User: The target is ferrous iron transport protein A from Planctomycetales: MSDIENPDQYTLDRLPVGATARVRAVQGDDAIAIRLLEMGILEGESIELVGAAPLGDPLEFRVQGYHLSLRKTEARRVVVEPDA
The starting binder is a nanobody, numbered sequentially along its chain: QVQLVESGGGLVQPGGSLRLSCAASGSIYSDVIMGWYRQAPGKQRELVAHIDSGGSTDYADSVKGRFTISRDNAKNTVYLQMNSLKPEDTAVYYCNEYADPFADDPDGVSIYIVSWGQGTQVTVSS

Structure prediction before any mutation:
Amino acid sequence: MSDIENPDQYTLDRLPVGATARVRAVQGDDAIAIRLLEMGILEGESIELVGAAPLGDPLEFRVQGYHLSLRKTEARRVVVEPDA
Amino acid sequence: QVQLVESGGGLVQPGGSLRLSCAASGSIYSDVIMGWYRQAPGKQRELVAHIDSGGSTDYADSVKGRFTISRDNAKNTVYLQMNSLKPEDTAVYYCNEYADPFADDPDGVSIYIVSWGQGTQVTVSS
């Protein structure tokens, strides 16, 4: 069984530094998903990748006027629509 | 939300010393990691030092033995004592704070609220 019918979903971990995107969904119902929702990562919110640690992880994002540090594993849970 | 105000930057001769201060206001979290980062023109921002609420410290190799980070928890203030300054230390120095809003509910998830100061210029010039 293959789940590759979602190969073009764009997740937050793929965003280039300096780019913005709009949140479409947070995947899952586990602790990571709940915490992301509690921090205000909600459908329709704008989010920007502002930087990454030297090894490329964790990533720093701006959302709702504040900054969050997420590892790539948490960021993959966030489906986004990149802005132009 | 949290505001971080750096001070103590300036122009200094090689071999000199400066002490940076960073006062945090508006933080509702007591268990935070505070740190200093620097960015020279044309370079990426790099860690200088950080200190957790228990006083545990970590330093970049390039500053070990010359710089000391400390904190005053009562004032929500972190300090960076910079001794034996070199031209290579010239940069804008930024204070930051990492807060774990879930520290009291430890389920293995590490998401931090990050706050940055505006930066203070340190210039080491002969």
Where do they meet?

Model: The binder's CDR3 lies against a target helix bearing R35 and M39, and pairs backbone to backbone with a target strand at H67 and S69. All structures and outcomes here are computed, not measured. Each variant is compared with the template, the best design so far.

User: Binder Y98 rests on target S69, and binder S110 only grazes target S69 and E74. Does Y98->M/S110->V weaken binding?

Model: Yes, it is predicted to be far weaker. No reliable complex emerges, so neither substitution can be singled out.

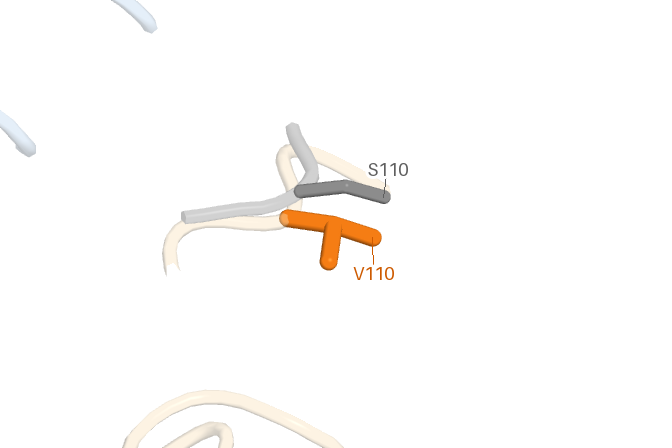
S110->V, with no target residue near enough to draw; close-ups show old side chains in gray, new ones in orange and target residues in blue. These views use one predicted model apiece and draw its polar contacts as dashes; the text counts only contacts that most of the models share.

User: Binder D107 forms a salt bridge with target R35, and binder I113 sits against target M39 and Y66. What would you expect from D107->W/I113->M?

Model: Expect much weaker binding. The binder finds no dependable placement. Losing a charge pair or reshaping a hydrophobic contact could each be responsible.

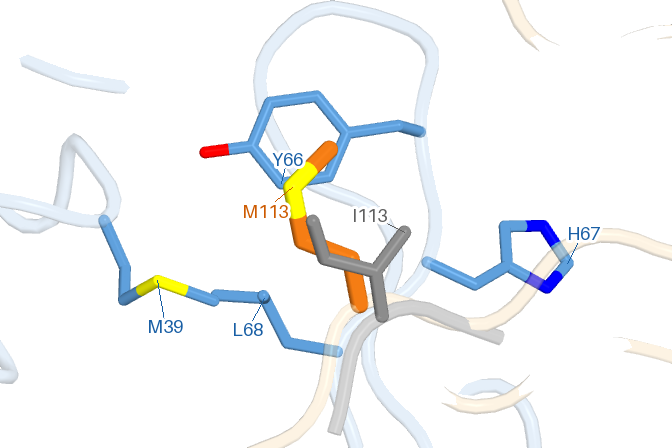
I113->M beside target M39, Y66, H67 and L68.

User: Binder S110 still just brushes the target. Does S110->D outperform the template?

Model: Yes, it is predicted to, and it becomes the template. D110 forms a salt bridge with target R71 and a backbone hydrogen bond with target E74. The carboxylate probably turns an underused position into an anchor.

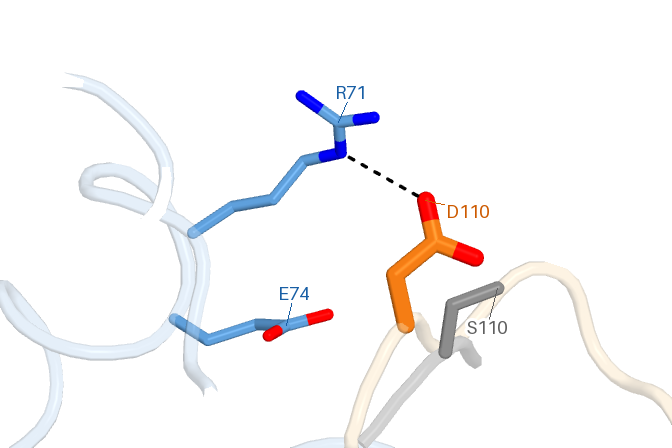
S110->D with target R71 and E74.

User: Binder F102 lies against target R35, E38 and M39, while P106 has no steady partner. I need something at least as good as the template. Does F102->D/P106->R clear that bar?

Model: No, it falls far short in the prediction. The binder shifts, D102 pairs with target R71, and R106 finds no lasting contact. Losing the ring against the helix may be what unseats it, though the proline goes too.

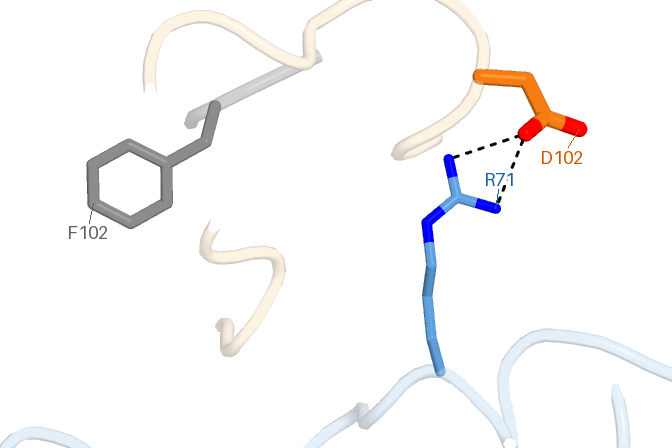
F102->D near target R71, with the earlier binder superimposed.

User: Binder Y98 touches target S69, and binder D105 holds target R35 by a salt bridge and a backbone hydrogen bond. Is Y98->F/D105->S bad news?

Model: Yes, predicted binding suffers. F98 still touches target S69, but S105 offers target R35 only a hydrogen bond. The lost charge is the likelier cause, even though binder D100 now pairs with that arginine.

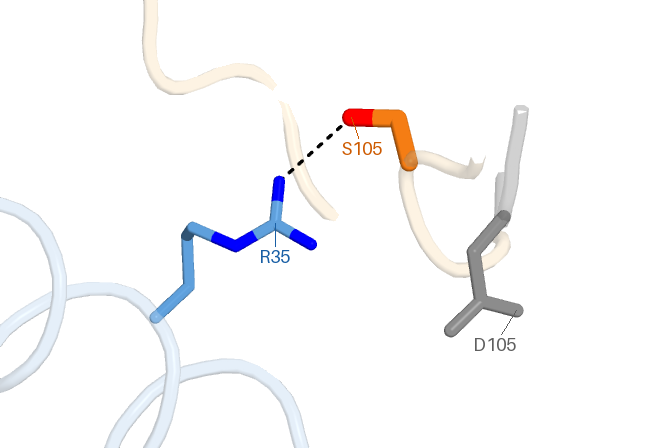
D105->S with target R35.

User: Binder F102 and I113 both touch target M39, among other residues. How does F102->W/I113->W affect recognition?

Model: Modelled recognition suffers badly, with no credible bound arrangement. Two bulky indoles may crowd the same patch.

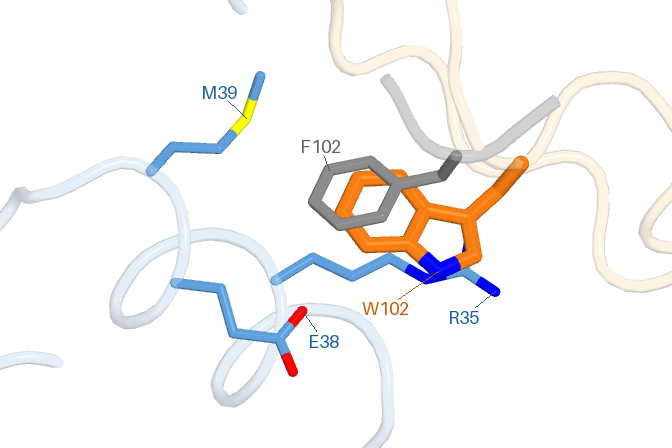
F102->W beside target R35, E38 and M39.

User: Does F102->W alone, replacing the ring on target R35, E38 and M39, make a weaker binder?

Model: Yes, weaker by prediction. W102 keeps target R35 and M39 but loses E38. Target R35 also loses its salt bridge with binder D107 and its backbone hydrogen bond with binder D105, so the larger ring seems to disturb its neighbours.

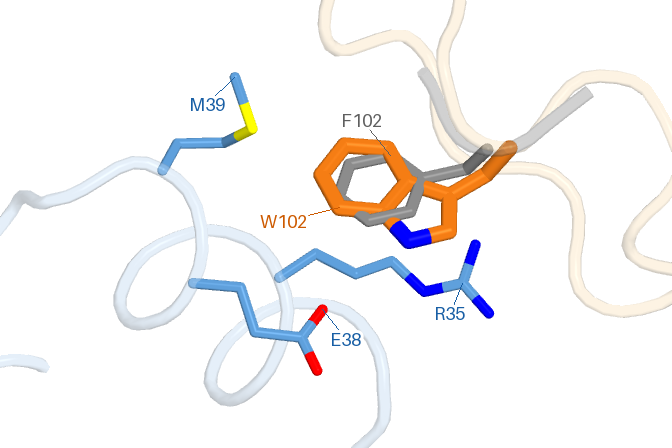
F102->W with target R35, E38 and M39.

User: Binder M34, in CDR1, and D100, in CDR3, make no steady target contact. What would you expect from M34->R/D100->N?

Model: Expect stronger binding, and both substitutions enter the template. Neither new residue holds the target, and binder F102, D105 and D110 each lose a contact, so the interface does not explain the gain. A less negative binder might suit this acidic target.

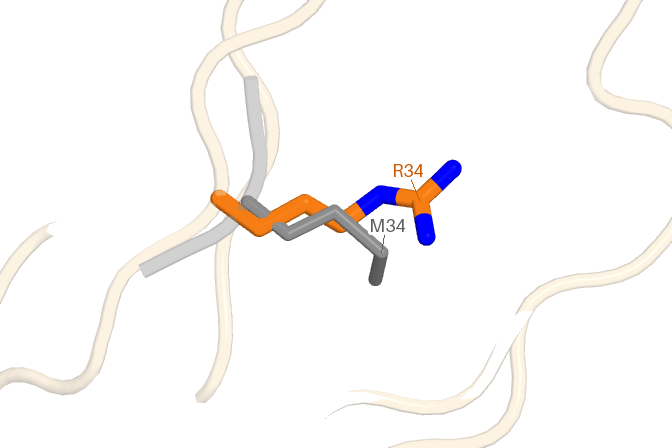
M34->R, with no target residue close enough to show.

User: Binder D105 retains its salt bridge with target R35. Does D105->I outperform the template?

Model: No, it is computed to underperform. I105 leans on target R35 but cannot pair with its charge. Together with the serine variant, this suggests that the acid matters.

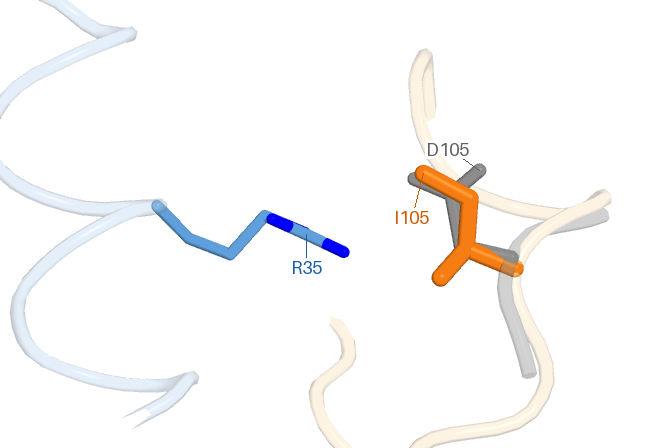
D105->I with target R35.

User: Binder A103 has no steady contact, and binder Y112 forms a backbone hydrogen bond with target S69. Does A103->P/Y112->K at least match the template?

Model: Yes, it is predicted to surpass it, and both are carried forward. K112 keeps the backbone bond, which needs no particular side chain, and P103 stays off the target. Binder D110 settles against target R71 and regains its bond to target E74, while binder V109 loosens from the helix. Proline may stiffen the loop, or lysine may improve the charge balance, but their effects cannot be separated.

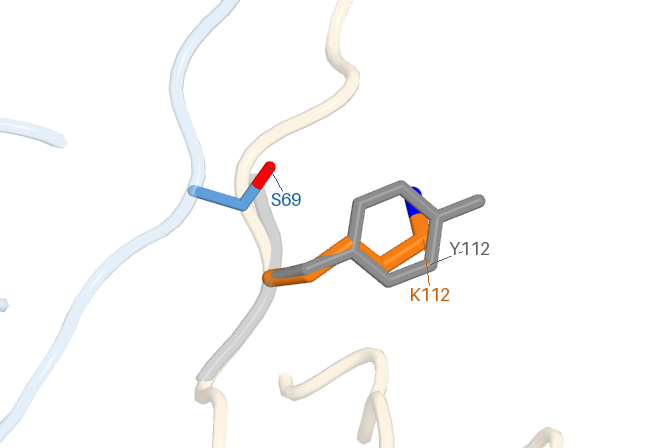
Y112->K with target S69.

User: Binder I113 nestles against target M39 and Y66. Is I113->F bad news?

Model: Yes, predicted binding drops sharply. F113 keeps both partners and adds target L68, so the contacts alone do not explain it. Isoleucine's branched shape may fit better and favor the extended backbone here.

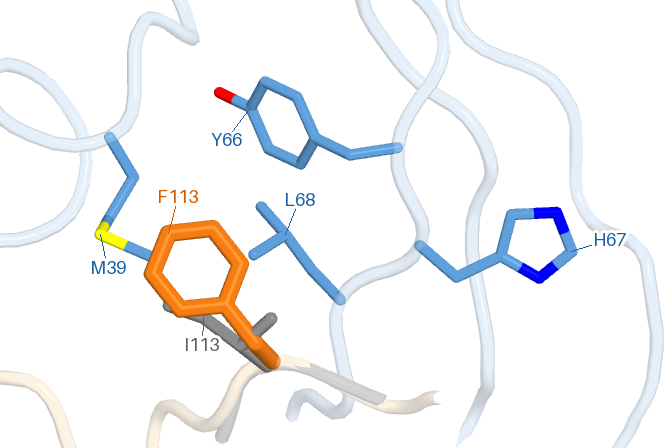
I113->F among target M39, Y66, H67 and L68.

User: Binder D105 touches target R35 and pairs with its charge, and binder P106 skims target A31. How does D105->E/P106->G affect recognition?

Model: It looks essentially the same in the prediction, so the template stays. E105 keeps the salt bridge, and G106 has no steady contact. Charge appears to matter more than length at 105.

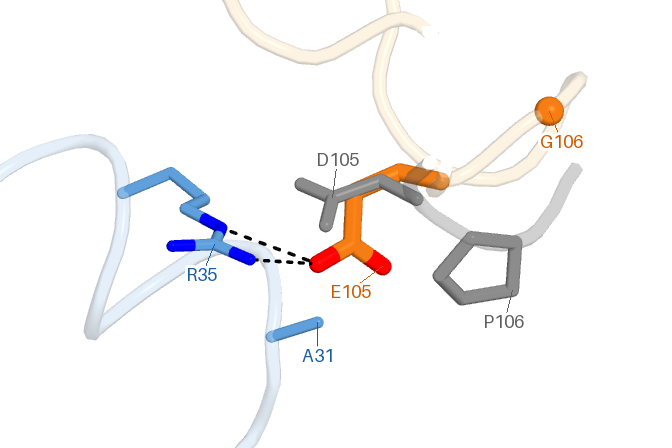
D105->E/P106->G with target A31 and R35.

User: Binder D110 engages target R71 and E74, and binder I111 lies against target R35, L36 and L70. Does D110->S/I111->V weaken binding?

Model: Yes, greatly, as modelled. S110 touches target R71 and hydrogen bonds to E74, but the salt bridge is gone. V111 reaches only target L70. Both losses probably contribute.

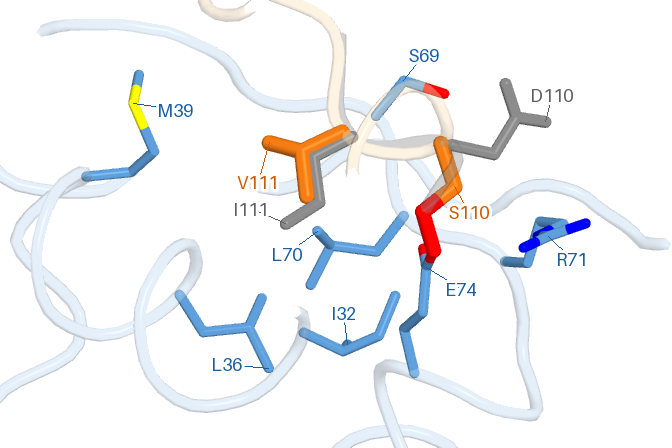
D110->S/I111->V with target residues including L36, L70, R71 and E74.

User: Binder Y98 rests on target S69, and binder D110 pairs with target R71. What would you expect from Y98->V/D110->I?

Model: Expect far weaker binding. V98 no longer holds target S69, and I110 touches target R71 without the salt bridge or the bond to E74. The missing acid probably hurts, and the missing ring may too.

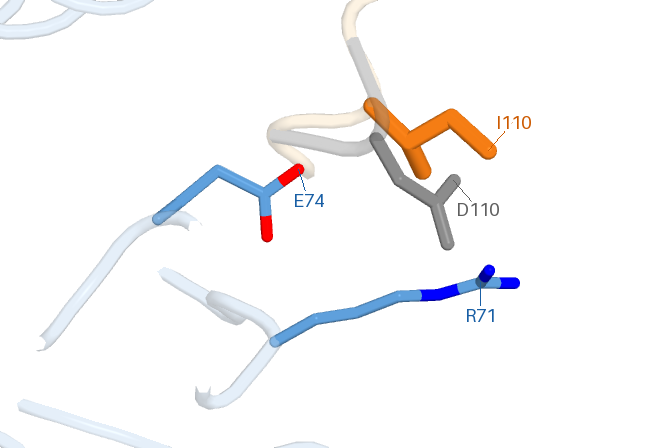
D110->I with target R71 and E74.

User: Binder V114 touches target E60, H67 and S69, with a backbone bond to H67, and binder D110 holds target R71 and E74. Does D110->E/V114->T outperform the template?

Model: No, it is predicted to underperform by a wide margin. E110 preserves the aspartate's contacts. T114 keeps the backbone bond, but its side chain rests only on target E60. That points toward the polar threonine, though the longer acid could also carry a cost.

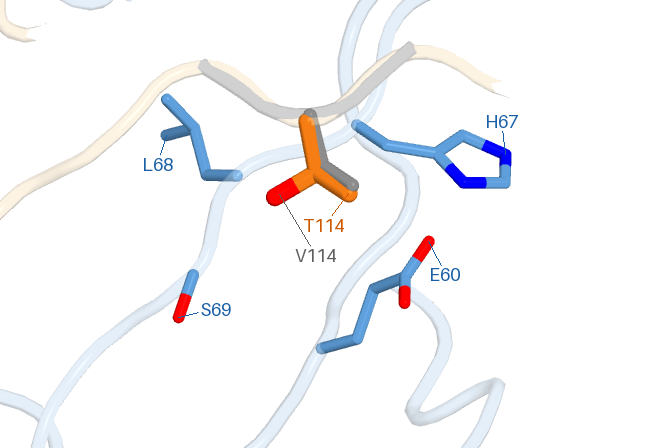
V114->T with target E60, H67, L68 and S69.

User: Binder I111 spans target R35, L36 and L70. Is I111->L at least as good as the template?

Model: No, the prediction has it falling short. L111 keeps target L70 but trades R35 and L36 for M39 and L68. The two side chains are equal in size, so the position of the branch probably matters.

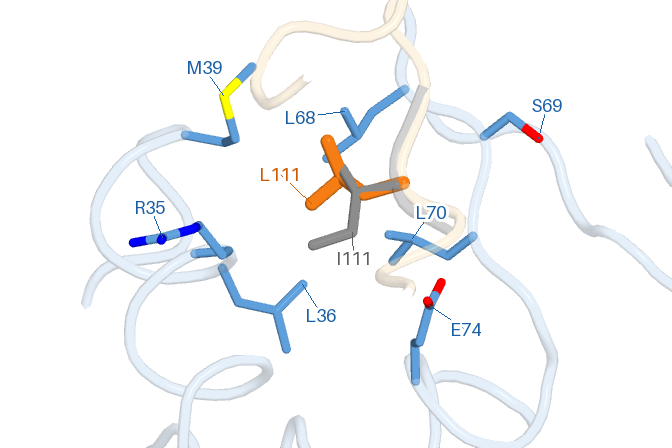
I111->L among target residues including R35, L36, M39, L68 and L70.

User: Binder F102 covers target R35 and M39, and binder V114 sits on target E60, H67 and S69. Is F102->E/V114->H bad news?

Model: Yes, computed binding suffers severely, and no trustworthy complex forms. Two nonpolar contacts turn polar at once, and either could be the cause.

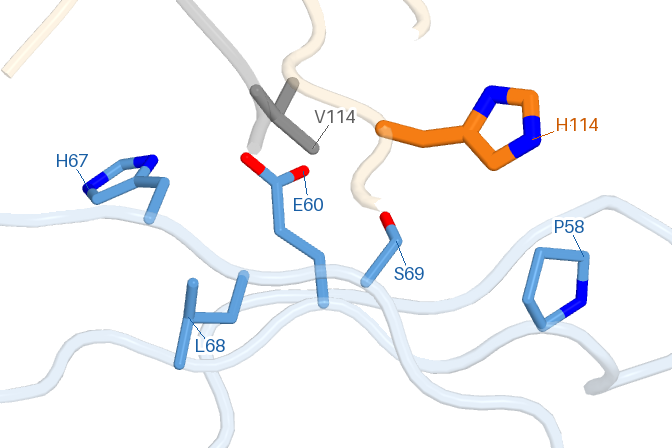
V114->H near target P58, E60, H67, L68 and S69.

User: Binder V109 lightly touches target A31, I32, R35 and E74, while binder V114 lies on the target strand. How does V109->Y/V114->H affect recognition?

Model: Predicted recognition suffers greatly, again without a reliable placement. Histidine at 114 is shared with the previous variant, which makes it a suspect, but it is never seen alone.

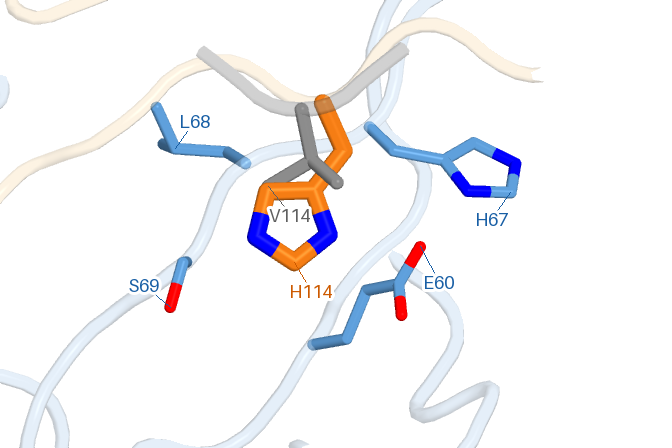
V114->H with target E60, H67, L68 and S69.

User: Binder P106 grazes target A31, and binder I113 contacts target M39 and Y66. Does P106->M/I113->Y make a weaker binder?

Model: Yes, weaker in the prediction. M106 has no steady partner, and Y113 keeps target M39 but exchanges Y66 for L68. As with phenylalanine, a ring seems to fit less well than isoleucine.

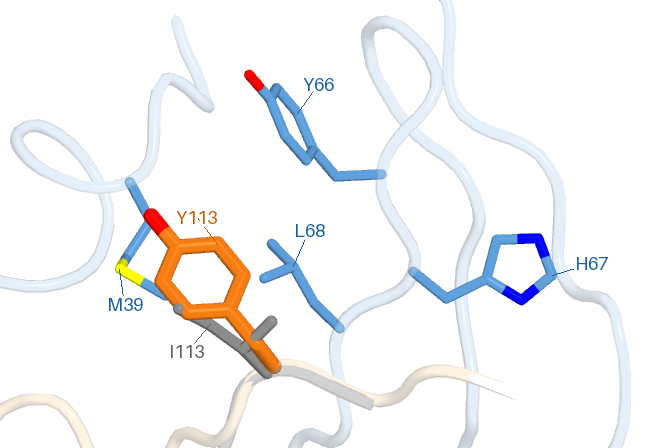
I113->Y among target M39, Y66, H67 and L68.

User: Which design is best overall?

Model: The one carrying M34->R/D100->N/A103->P/S110->D/Y112->K, which is predicted to bind far better than the start, with a confidently modelled interface.
Its sequence is: QVQLVESGGGLVQPGGSLRLSCAASGSIYSDVIRGWYRQAPGKQRELVAHIDSGGSTDYADSVKGRFTISRDNAKNTVYLQMNSLKPEDTAVYYCNEYANPFPDDPDGVDIKIVSWGQGTQVTVSS

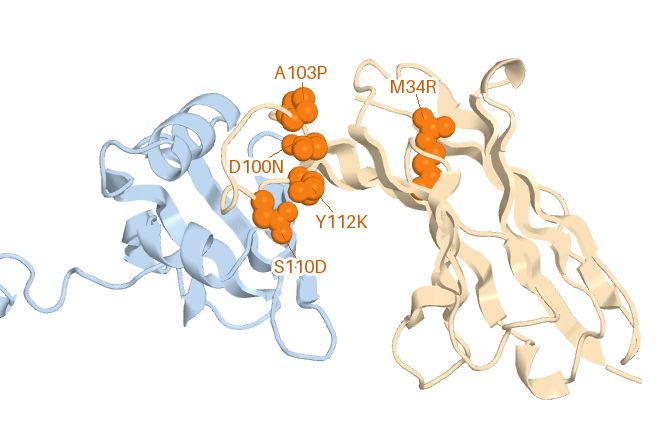
The final complex, with the target in pale blue, the binder in pale orange and side chains that differ from the start as orange spheres.

User: What does this target want from a binder?

Model: The predictions favor a CDR3 with a nonpolar core flanked by acids. Binder 105 wants aspartate or glutamate facing target R35, and binder 110 does best with aspartate facing target R71.

Between them, the predictions favor phenylalanine at binder 102 against target R35 and M39, isoleucine at 111 against target L36 and L70, and isoleucine at 113 against target M39 and Y66. Binder 112 and 114 pair with the target strand through their backbones, with lysine accepted at 112 and valine apparently preferred at 114. Binder Y98, P101 and W116 complete the interface at target S69, M39 and E60.

They argue against removing the acids at 105 and 110, enlarging 102, switching 111 to leucine or putting a ring at 113. Acids at 102 and polar residues at 114 also look unfavorable, although that evidence comes only from paired substitutions.